# Mutational analysis of a nanobody against a MarR family regulator

The target is a transcriptional regulator of the MarR family.

Target sequence: MADPNTPDVDWLTADENAAWVAFTDLLFRLPGTLDSHLQRTCELTFYEYMVLAMLSEQPDRTLGMGTLAGLTSGSLSRLSHVVKRLEHAGYVTRQRDTADKRHMNATLTDAGYDKIVASAPAHVTHVRELIFDHLNADQVTQLQTISDTLRDGLATPSPGAAATCDALHKSQGT

Starting nanobody (VHH), numbered sequentially along the chain: QVQLQESGGGLVQAGGSLRLSCAASGNTFGTYVMGWYRQAPGKEREFVAAISYDGYTLYADSVKGRFTISRDNAKNTVYLQMNSLKPEDTAVYYCASIVEGYWGQGTQVTVSS

Predicted complex (target, then binder):
Amino acid sequence: MADPNTPDVDWLTADENAAWVAFTDLLFRLPGTLDSHLQRTCELTFYEYMVLAMLSEQPDRTLGMGTLAGLTSGSLSRLSHVVKRLEHAGYVTRQRDTADKRHMNATLTDAGYDKIVASAPAHVTHVRELIFDHLNADQVTQLQTISDTLRDGLATPSPGAAATCDALHKSQGT
Amino acid sequence: QVQLQESGGGLVQAGGSLRLSCAASGNTFGTYVMGWYRQAPGKEREFVAAISYDGYTLYADSVKGRFTISRDNAKNTVYLQMNSLKPEDTAVYYCASIVEGYWGQGTQVTVSS
Repeated sequence: MADPNTPDVDWLTADENAAWVAFTDLLFRLPGTLDSHLQRTCELTFYEYMVLAMLSEQPDRTLGMGTLAGLTSGSLSRLSHVVKRLEHAGYVTRQRDTADKRHMNATLTDAGYDKIVASAPAHVTHVRELIFDHLNADQVTQLQTISDTLRDGLATPSPGAAATCDALHKSQGT
Repeated sequence: QVQLQESGGGLVQAGGSLRLSCAASGNTFGTYVMGWYRQAPGKEREFVAAISYDGYTLYADSVKGRFTISRDNAKNTVYLQMNSLKPEDTAVYYCASIVEGYWGQGTQVTVSS
């Protein structure tokens, strides 16, 4: 069956494939490693740590839930579950925004502040041991540059967005 | 890049006082969680005090009632007033942006009998 609408695949080179395999191995391992250490040392998940950290550095320790979800790269639904757990632990409170009551705000309590201050040294030490002790100065600079480039690309619709899984599945089935 | 510069360390007799300062340059430090750690020779670095942007403070039990942390957000400066100093307070004192994990170079405090 000839399908002239099947998009051409721009396959990875050998070097690109090797880099992709190494990168995806890191992507699968790193979140669990961060979570395990934080849970063991601080009784927090990594996502919980990030929520407390973001709130602690606001002038009034408060962020809108939508803004906080964006900063932590999570959905509002995922954030709401995490914040509910943090609220039950006494680290965060939620309240409706006074200017627009359709929106919720999250505020770090004094107990939550004490928790993030106590937790940050262990987390920073682990990040240093896990990542930065293994890299030279050039590699640290390259990591930032690569990460910034890839993050910016995530915000931009790719040219391949029109090549959906349906198109690729049909192409592979021919 | 943020830089932290401590000052005010020195030699003081037991029962005396010192005031440490930490000046910050670069980004707005006013919103960061700032504080002090200390490290005596052969010991682990230990928490001393922290202060939030809005002035909430937290102290290690060993310094409560003797040390006072404060901040001037307009000057991006954090202070540690140390009173009733004891020989066990002898250490290098480090200013820190605690959550961001930045450290100053440290300033030596020596308390003699």

All structures and binding effects described here, however plausible, are computed rather than measured.

## Tyr56 to Asp

Tyr56, in the binder's CDR2 loop, lies against target Asp110, Tyr113 and Asp114 and forms a hydrogen bond with Asp114. Mutating it to Asp likely makes the nanobody a far looser binder than the starting design, which remains the current lead. The variant cannot be placed reliably on the target. Plausibly, it suffers both from losing the ring and from bringing a negative charge close to the target's aspartates.

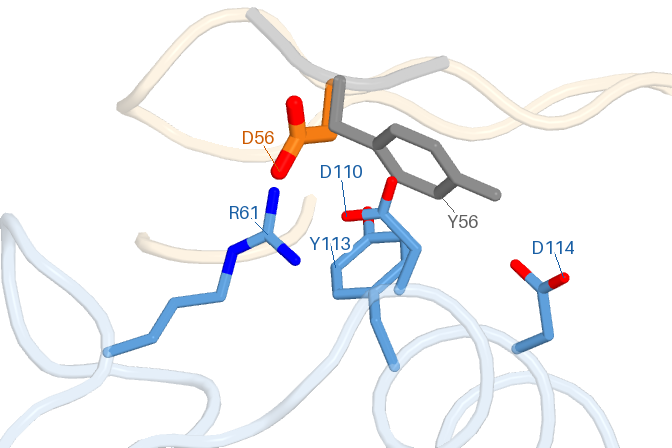
Binder Tyr56 (gray) to Asp (orange), overlaid on the earlier pose, with target Arg61, Asp110, Tyr113 and Asp114 in blue. Only one of the repeated predictions is pictured each time, with dashes for its possible hydrogen bonds; the text goes by what most predictions agree on, which may be fewer bonds.

## Leu58 to Ile

Binder Leu58, also in CDR2, touches target Asp114 and Val117. Predicted binding after its mutation to Ile is reduced, and Leu is kept. Ile58 retains both partners and also reaches target Tyr113, but binder Ala50 loses contact with Val117. Branching closer to the backbone may disturb how neighboring side chains fit against this target helix.

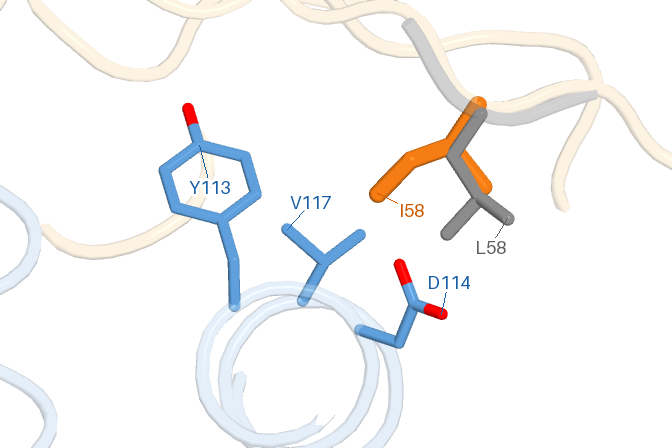
Binder Leu58 to Ile, with target Tyr113, Asp114 and Val117.

## Leu58 to Arg and Val99 to Gln

Binder Leu58, beside target Asp114 and Val117, becomes Arg, while CDR3 residue Val99, resting on target Ala53 and Glu57, becomes Gln. Checked in silico, the pair looks like a major downgrade from the current lead. No dependable binding orientation emerges. Both mutations put long polar side chains in place of hydrophobic ones, a probable cost that cannot be divided between them.

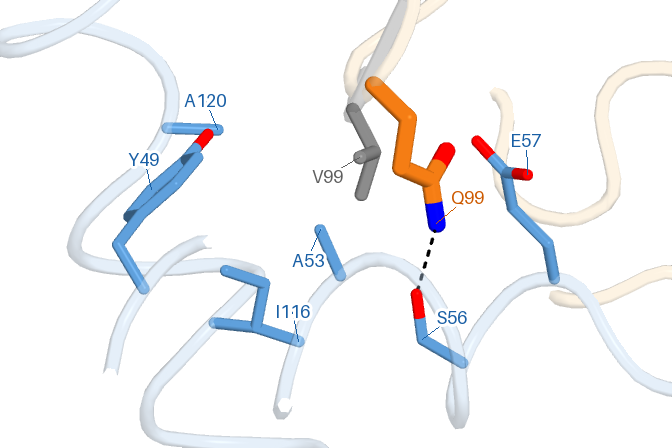
Binder Val99 to Gln, with nearby target residues including Ala53, Glu57 and Ile116.

## Leu58 to Met

Here Met replaces binder Leu58 at its contact with target Asp114 and Val117. In essence, the mutation pushes predicted binding sharply downward. The modelled complex is too uncertain to yield contacts. Since Met is also nonpolar, the site seems to depend on the shape of Leu as well as its hydrophobicity.

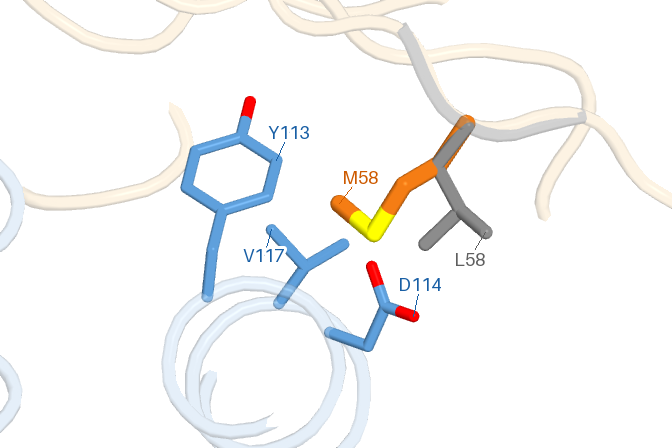
Binder Leu58 to Met, overlaid on the earlier pose, with target Tyr113, Asp114 and Val117.

## Val99 to Ile

Binder Val99 touches target Ala53 and Glu57, and Ile lengthens it by one carbon. Compared with the current lead, the mutation is predicted to roughly preserve affinity, and it is not adopted. Ile99 keeps both contacts and adds target Ile116, while binder Ala50 parts from target Val117. The gain and the loss may offset each other.

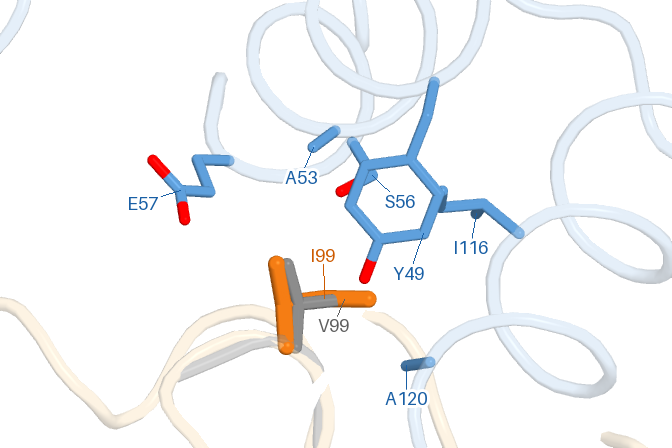
Binder Val99 to Ile, with target Ala53, Glu57, Ile116 and their neighbors.

## Tyr53 to Gly and Tyr56 to Phe

Binder Tyr53, which leans on target Pro59, becomes Gly, and binder Tyr56, hydrogen-bonded to target Asp114, becomes Phe. According to the prediction, this variant binds far worse than the current lead. Its position on the target is unresolved. Gly removes a ring and may loosen CDR2, whereas Phe lacks the hydrogen-bonding hydroxyl, so either or both could be responsible.

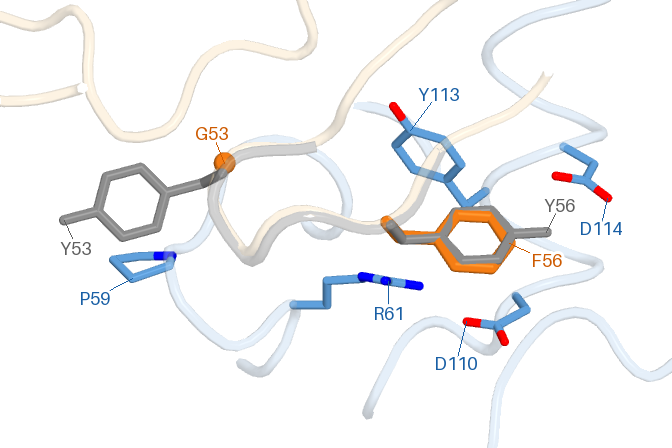
Binder Tyr53 to Gly and Tyr56 to Phe, overlaid on the earlier pose, near target Pro59, Arg61, Tyr113 and Asp114.

## Tyr56 to Gly

Mutating binder Tyr56 to Gly removes the side chain that covers target Asp110, Tyr113 and Asp114. This likely makes the nanobody a much looser binder than the current lead. No trustworthy complex is obtained. Because Gly adds no charge, losing the tyrosine appears damaging even without the repulsion proposed for Asp, although extra backbone flexibility could contribute.

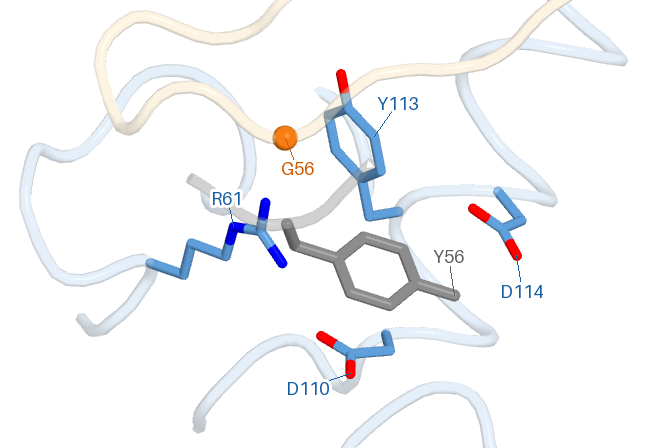
Binder Tyr56 to Gly, with target Arg61, Asp110, Tyr113 and Asp114.

## Tyr56 to Phe and Val99 to Gly

Phe replaces binder Tyr56, the hydrogen-bond partner of target Asp114, and Gly replaces binder Val99, which meets target Ala53 and Glu57. Computed binding after these mutations is greatly reduced. The variant has no well-defined binding mode. Both variants containing Phe56 fare badly, which suggests a role for the hydroxyl, but each carries a second mutation that could explain the result.

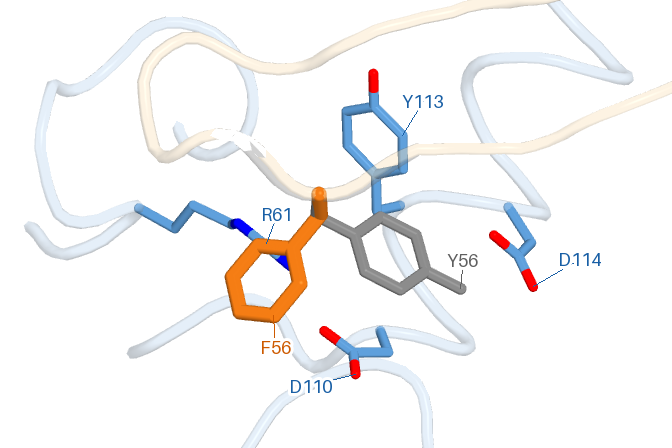
Binder Tyr56 to Phe, overlaid on the earlier pose, with target Arg61, Asp110, Tyr113 and Asp114.

## Tyr32 to Gly and Val33 to Thr

In the binder's CDR1, Tyr32 touches target Glu57 and becomes Gly, while Val33 touches target Ser56 and Tyr113 and becomes Thr. Assessed in silico, the pair looks like an upgrade, and this variant becomes the current lead.

Gly32 only grazes Glu57. Thr33 no longer meets Ser56, but it stays against Tyr113 and now forms a hydrogen bond with it. Thr is close to Val in shape, so it may supply a polar partner at little steric cost. Removing the bulky ring at position 32 may also help the loop settle, and neither mutation can be credited alone.

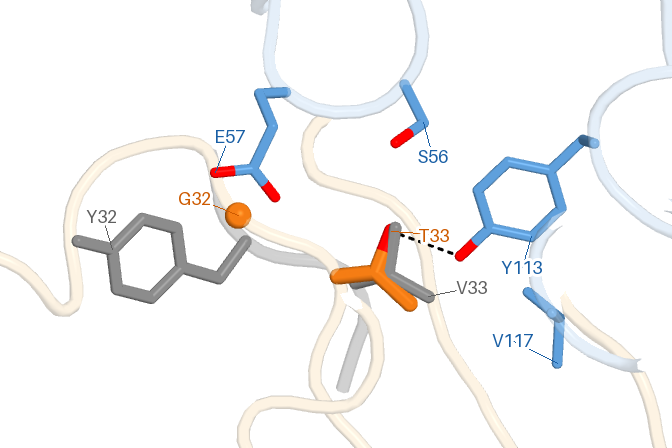
Binder Tyr32 to Gly and Val33 to Thr, with target Ser56, Glu57, Tyr113 and Val117.

## Gly101 to Leu

Binder Gly101, in CDR3, makes only marginal contact with target Val124. Mutating it to Leu drives predicted binding steeply downward from the current lead. Leu101 nevertheless lies against target Ala120 and Val124, and binder Tyr56 gains contact with target Arg61. These added contacts do not explain the loss; perhaps the loop needs a backbone conformation that favors Gly.

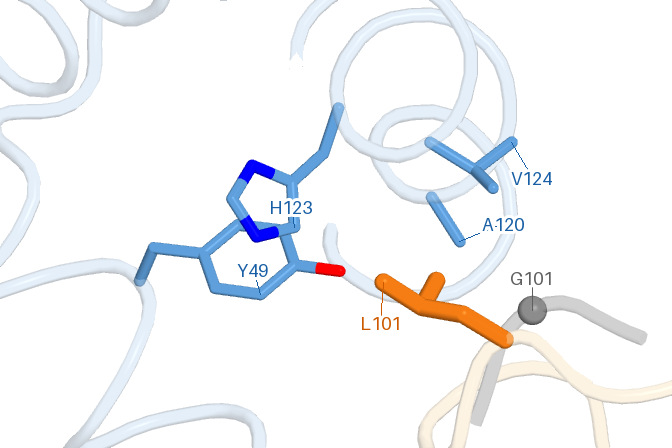
Binder Gly101 to Leu, with target Tyr49, Ala120, His123 and Val124.

## Ile51 to Leu and Tyr56 to Asn

Binder Ile51, whose backbone hydrogen-bonds to target Tyr113, becomes Leu, and binder Tyr56, lying across target Asp110, Tyr113 and Asp114, becomes Asn. Relative to the current lead, the pair is predicted to reduce affinity severely. The new contacts cannot be assigned. Asn lacks the reach and flat surface of Tyr, which would fit the other losses at position 56, though Leu51 may share the responsibility.

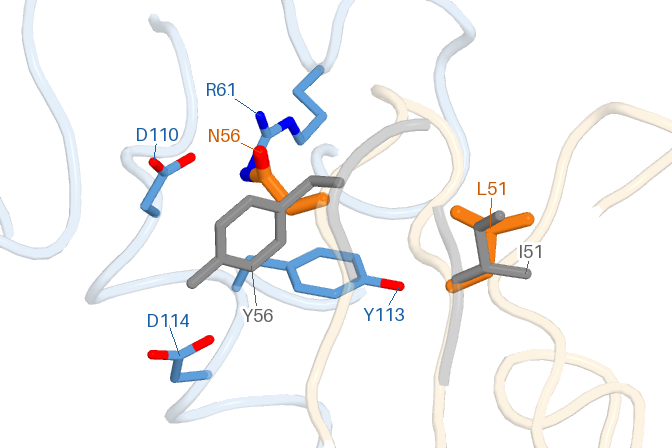
Binder Ile51 to Leu and Tyr56 to Asn, overlaid on the earlier pose, near target Asp110, Tyr113 and Asp114.

## Ser52 to Thr

Binder Ser52 sits against target Tyr113 and hydrogen-bonds to it through the backbone. According to the prediction, the variant with Thr here binds much worse than the current lead. It finds no convincing placement on the target. The mutation adds only a methyl group, suggesting that this part of CDR2 has little spare room.

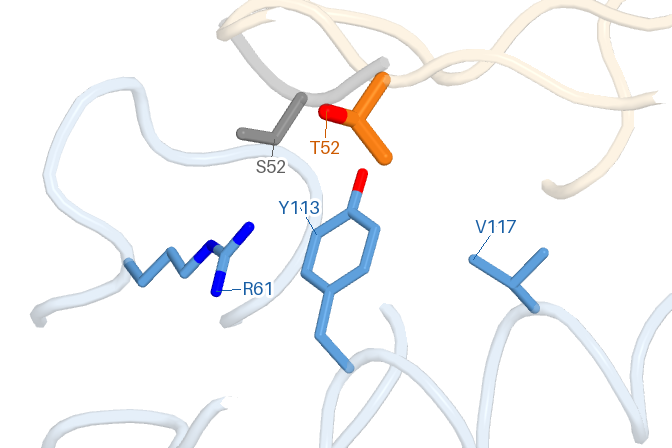
Binder Ser52 to Thr, with target Arg61, Tyr113 and Val117.

## Thr33 to Met and Asp54 to Tyr

Met replaces binder Thr33, which hydrogen-bonds to target Tyr113, and Tyr replaces binder Asp54, which forms a salt bridge with target Arg61. Together they likely make a far looser binder than the current lead. The geometry of the complex is uncertain. Each mutation trades a small polar partner for bulk, and either exchange could account for the decline.

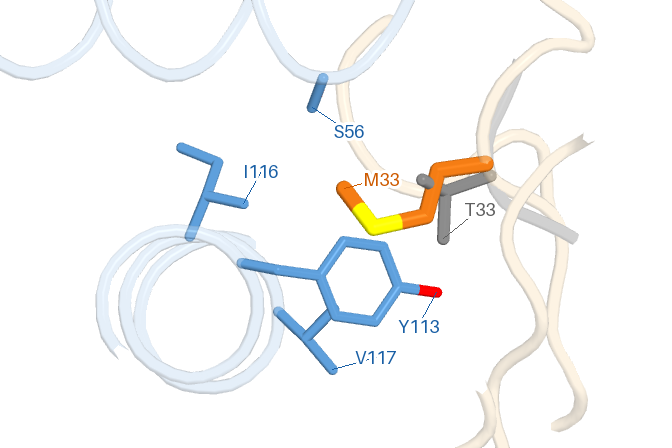
Binder Thr33 to Met, with target Ser56, Tyr113, Ile116 and Val117.

## Leu58 to Ala

Binder Leu58, which spans target Asp114 and Val117, is shortened to Ala. Modelled binding after this mutation is strongly reduced. Ala58 scarcely reaches Asp114 and loses Val117, probably leaving a gap at the interface. Taken with the Ile and Met variants, this suggests that both the size and the shape of Leu matter.

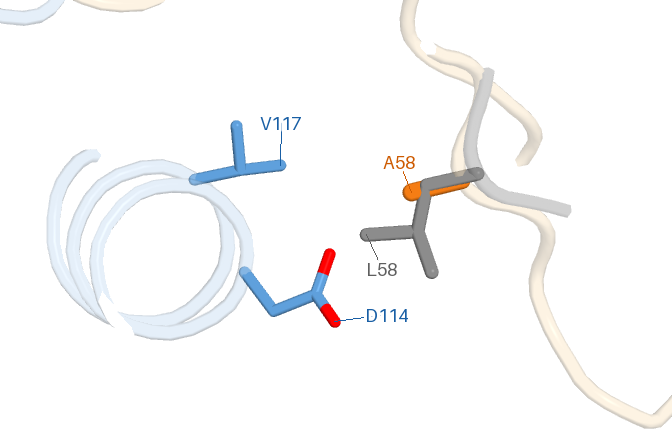
Binder Leu58 to Ala, with target Asp114 and Val117.

## Phe29 to Asp

Binder Phe29, in CDR1, has no persistent contact with the target and is mutated to Asp. Examined in silico, the change looks like an upgrade, and it joins Gly32 and Thr33 in the current lead.

Asp29 makes no lasting contact either, but its neighbors rearrange. The backbone of binder Gly32 gains hydrogen bonds to target Glu57 and Tyr113, and binder Thr33 switches its hydrogen bond from Tyr113 to Glu57. Binder Thr31 gives up its contact with target Pro59 and its hydrogen bond to the Glu57 backbone. The benefit therefore seems indirect: replacing Phe may let CDR1 reshape and present its backbone to the target.

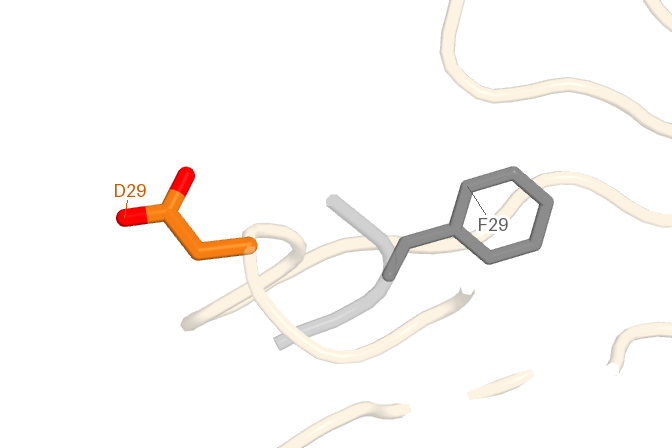
Binder Phe29 to Asp, with the earlier binder overlaid on the new pose and no target residue near enough to draw.

## Tyr53 to Thr

Binder Tyr53 rests on Pro59 in a target loop. In short, mutating it to Thr pushes predicted binding far below that of the current lead. Thr53 still touches Pro59, but the backbone of binder Gly32 loses its hydrogen bond to target Tyr113, while binder Thr33 regains one. Aromatic rings stack well on proline, and that support may help hold the adjacent CDR1 in place.

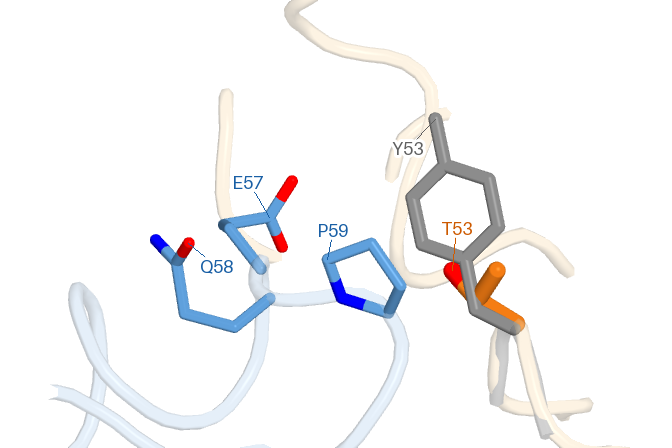
Binder Tyr53 to Thr, with target Glu57, Gln58 and Pro59.

## Glu100 to Phe

Binder Glu100, in CDR3, holds its negative charge close to that of target Glu57. Compared with the current lead, mutation to Phe is predicted to leave affinity about the same, so Glu stays. Phe100 lies against Glu57, and binder Gly30 gains a backbone hydrogen bond to the same residue. These apparent gains do not explain the neutral result, though solvent may already screen the original repulsion.

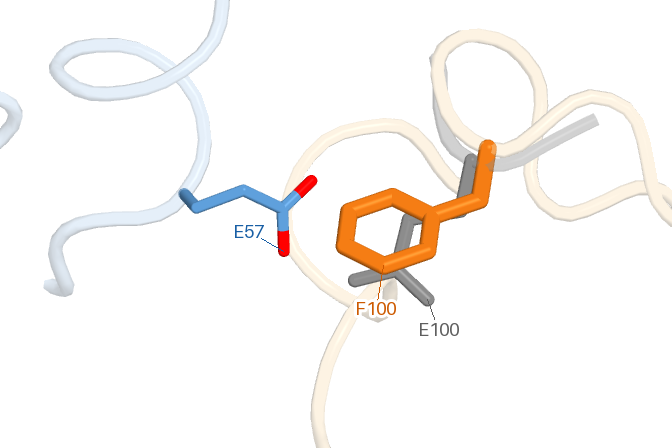
Binder Glu100 to Phe, with target Glu57.

## Gly32 to Arg

Binder Gly32, whose backbone hydrogen-bonds to target Glu57 and Tyr113, becomes Arg. The prediction has this variant binding far worse than the current lead. Arg32 touches Glu57 without forming a salt bridge, and both backbone hydrogen bonds disappear. A large side chain probably prevents the close approach that Gly allows.

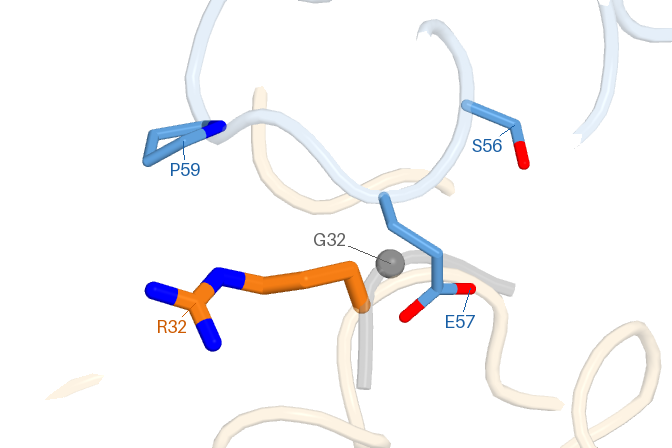
Binder Gly32 to Arg, with target Ser56, Glu57 and Pro59.

## The resulting design and the target's preferences

The best design carries Phe29 to Asp, Tyr32 to Gly and Val33 to Thr. It is predicted to bind far better than the starting nanobody, and its interface is modelled with confidence.

Final sequence: QVQLQESGGGLVQAGGSLRLSCAASGNTDGTGTMGWYRQAPGKEREFVAAISYDGYTLYADSVKGRFTISRDNAKNTVYLQMNSLKPEDTAVYYCASIVEGYWGQGTQVTVSS

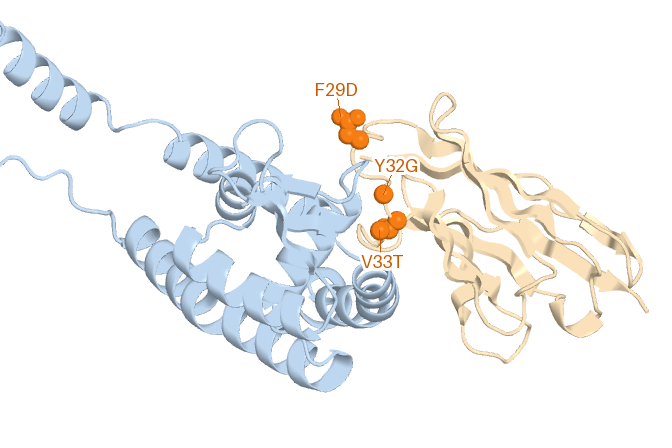
The final complex, with the target in pale blue, the binder in pale orange and the mutated side chains as orange spheres.

The predictions favor a binder whose CDR2 fits closely against the target helix bearing Tyr113, Asp114 and Val117. On the binder, this means an aromatic, hydrogen-bonding Tyr at 56, the particular shape of Leu at 58, and a small Ser at 52, whose backbone joins that of Ile51 in bonding to target Tyr113. The target's loop is met by an aromatic ring at binder position 53, against Pro59, and an acidic side chain at 54, paired with Arg61, although Asp54 is never varied alone. Binder Phe47, Ala50 and Ile98 surround target Val117, and binder Tyr37 covers target Pro121; alternatives at these positions are untested.

In CDR1, the favored combination is Asp29, Gly32 and Thr33, which lets the loop hydrogen-bond to target Glu57 and Tyr113. In CDR3, position 99 accepts Val or Ile, position 100 accepts Glu or Phe, and position 101 prefers Gly to Leu.

The predictions argue against adding bulk at binder positions 32, 52 and 101, removing the rings at 53 and 56, and replacing Leu58, even with a close relative. Extra contacts alone are a poor guide on this surface, where the predicted gains come from remodelling CDR1 while leaving CDR2 intact.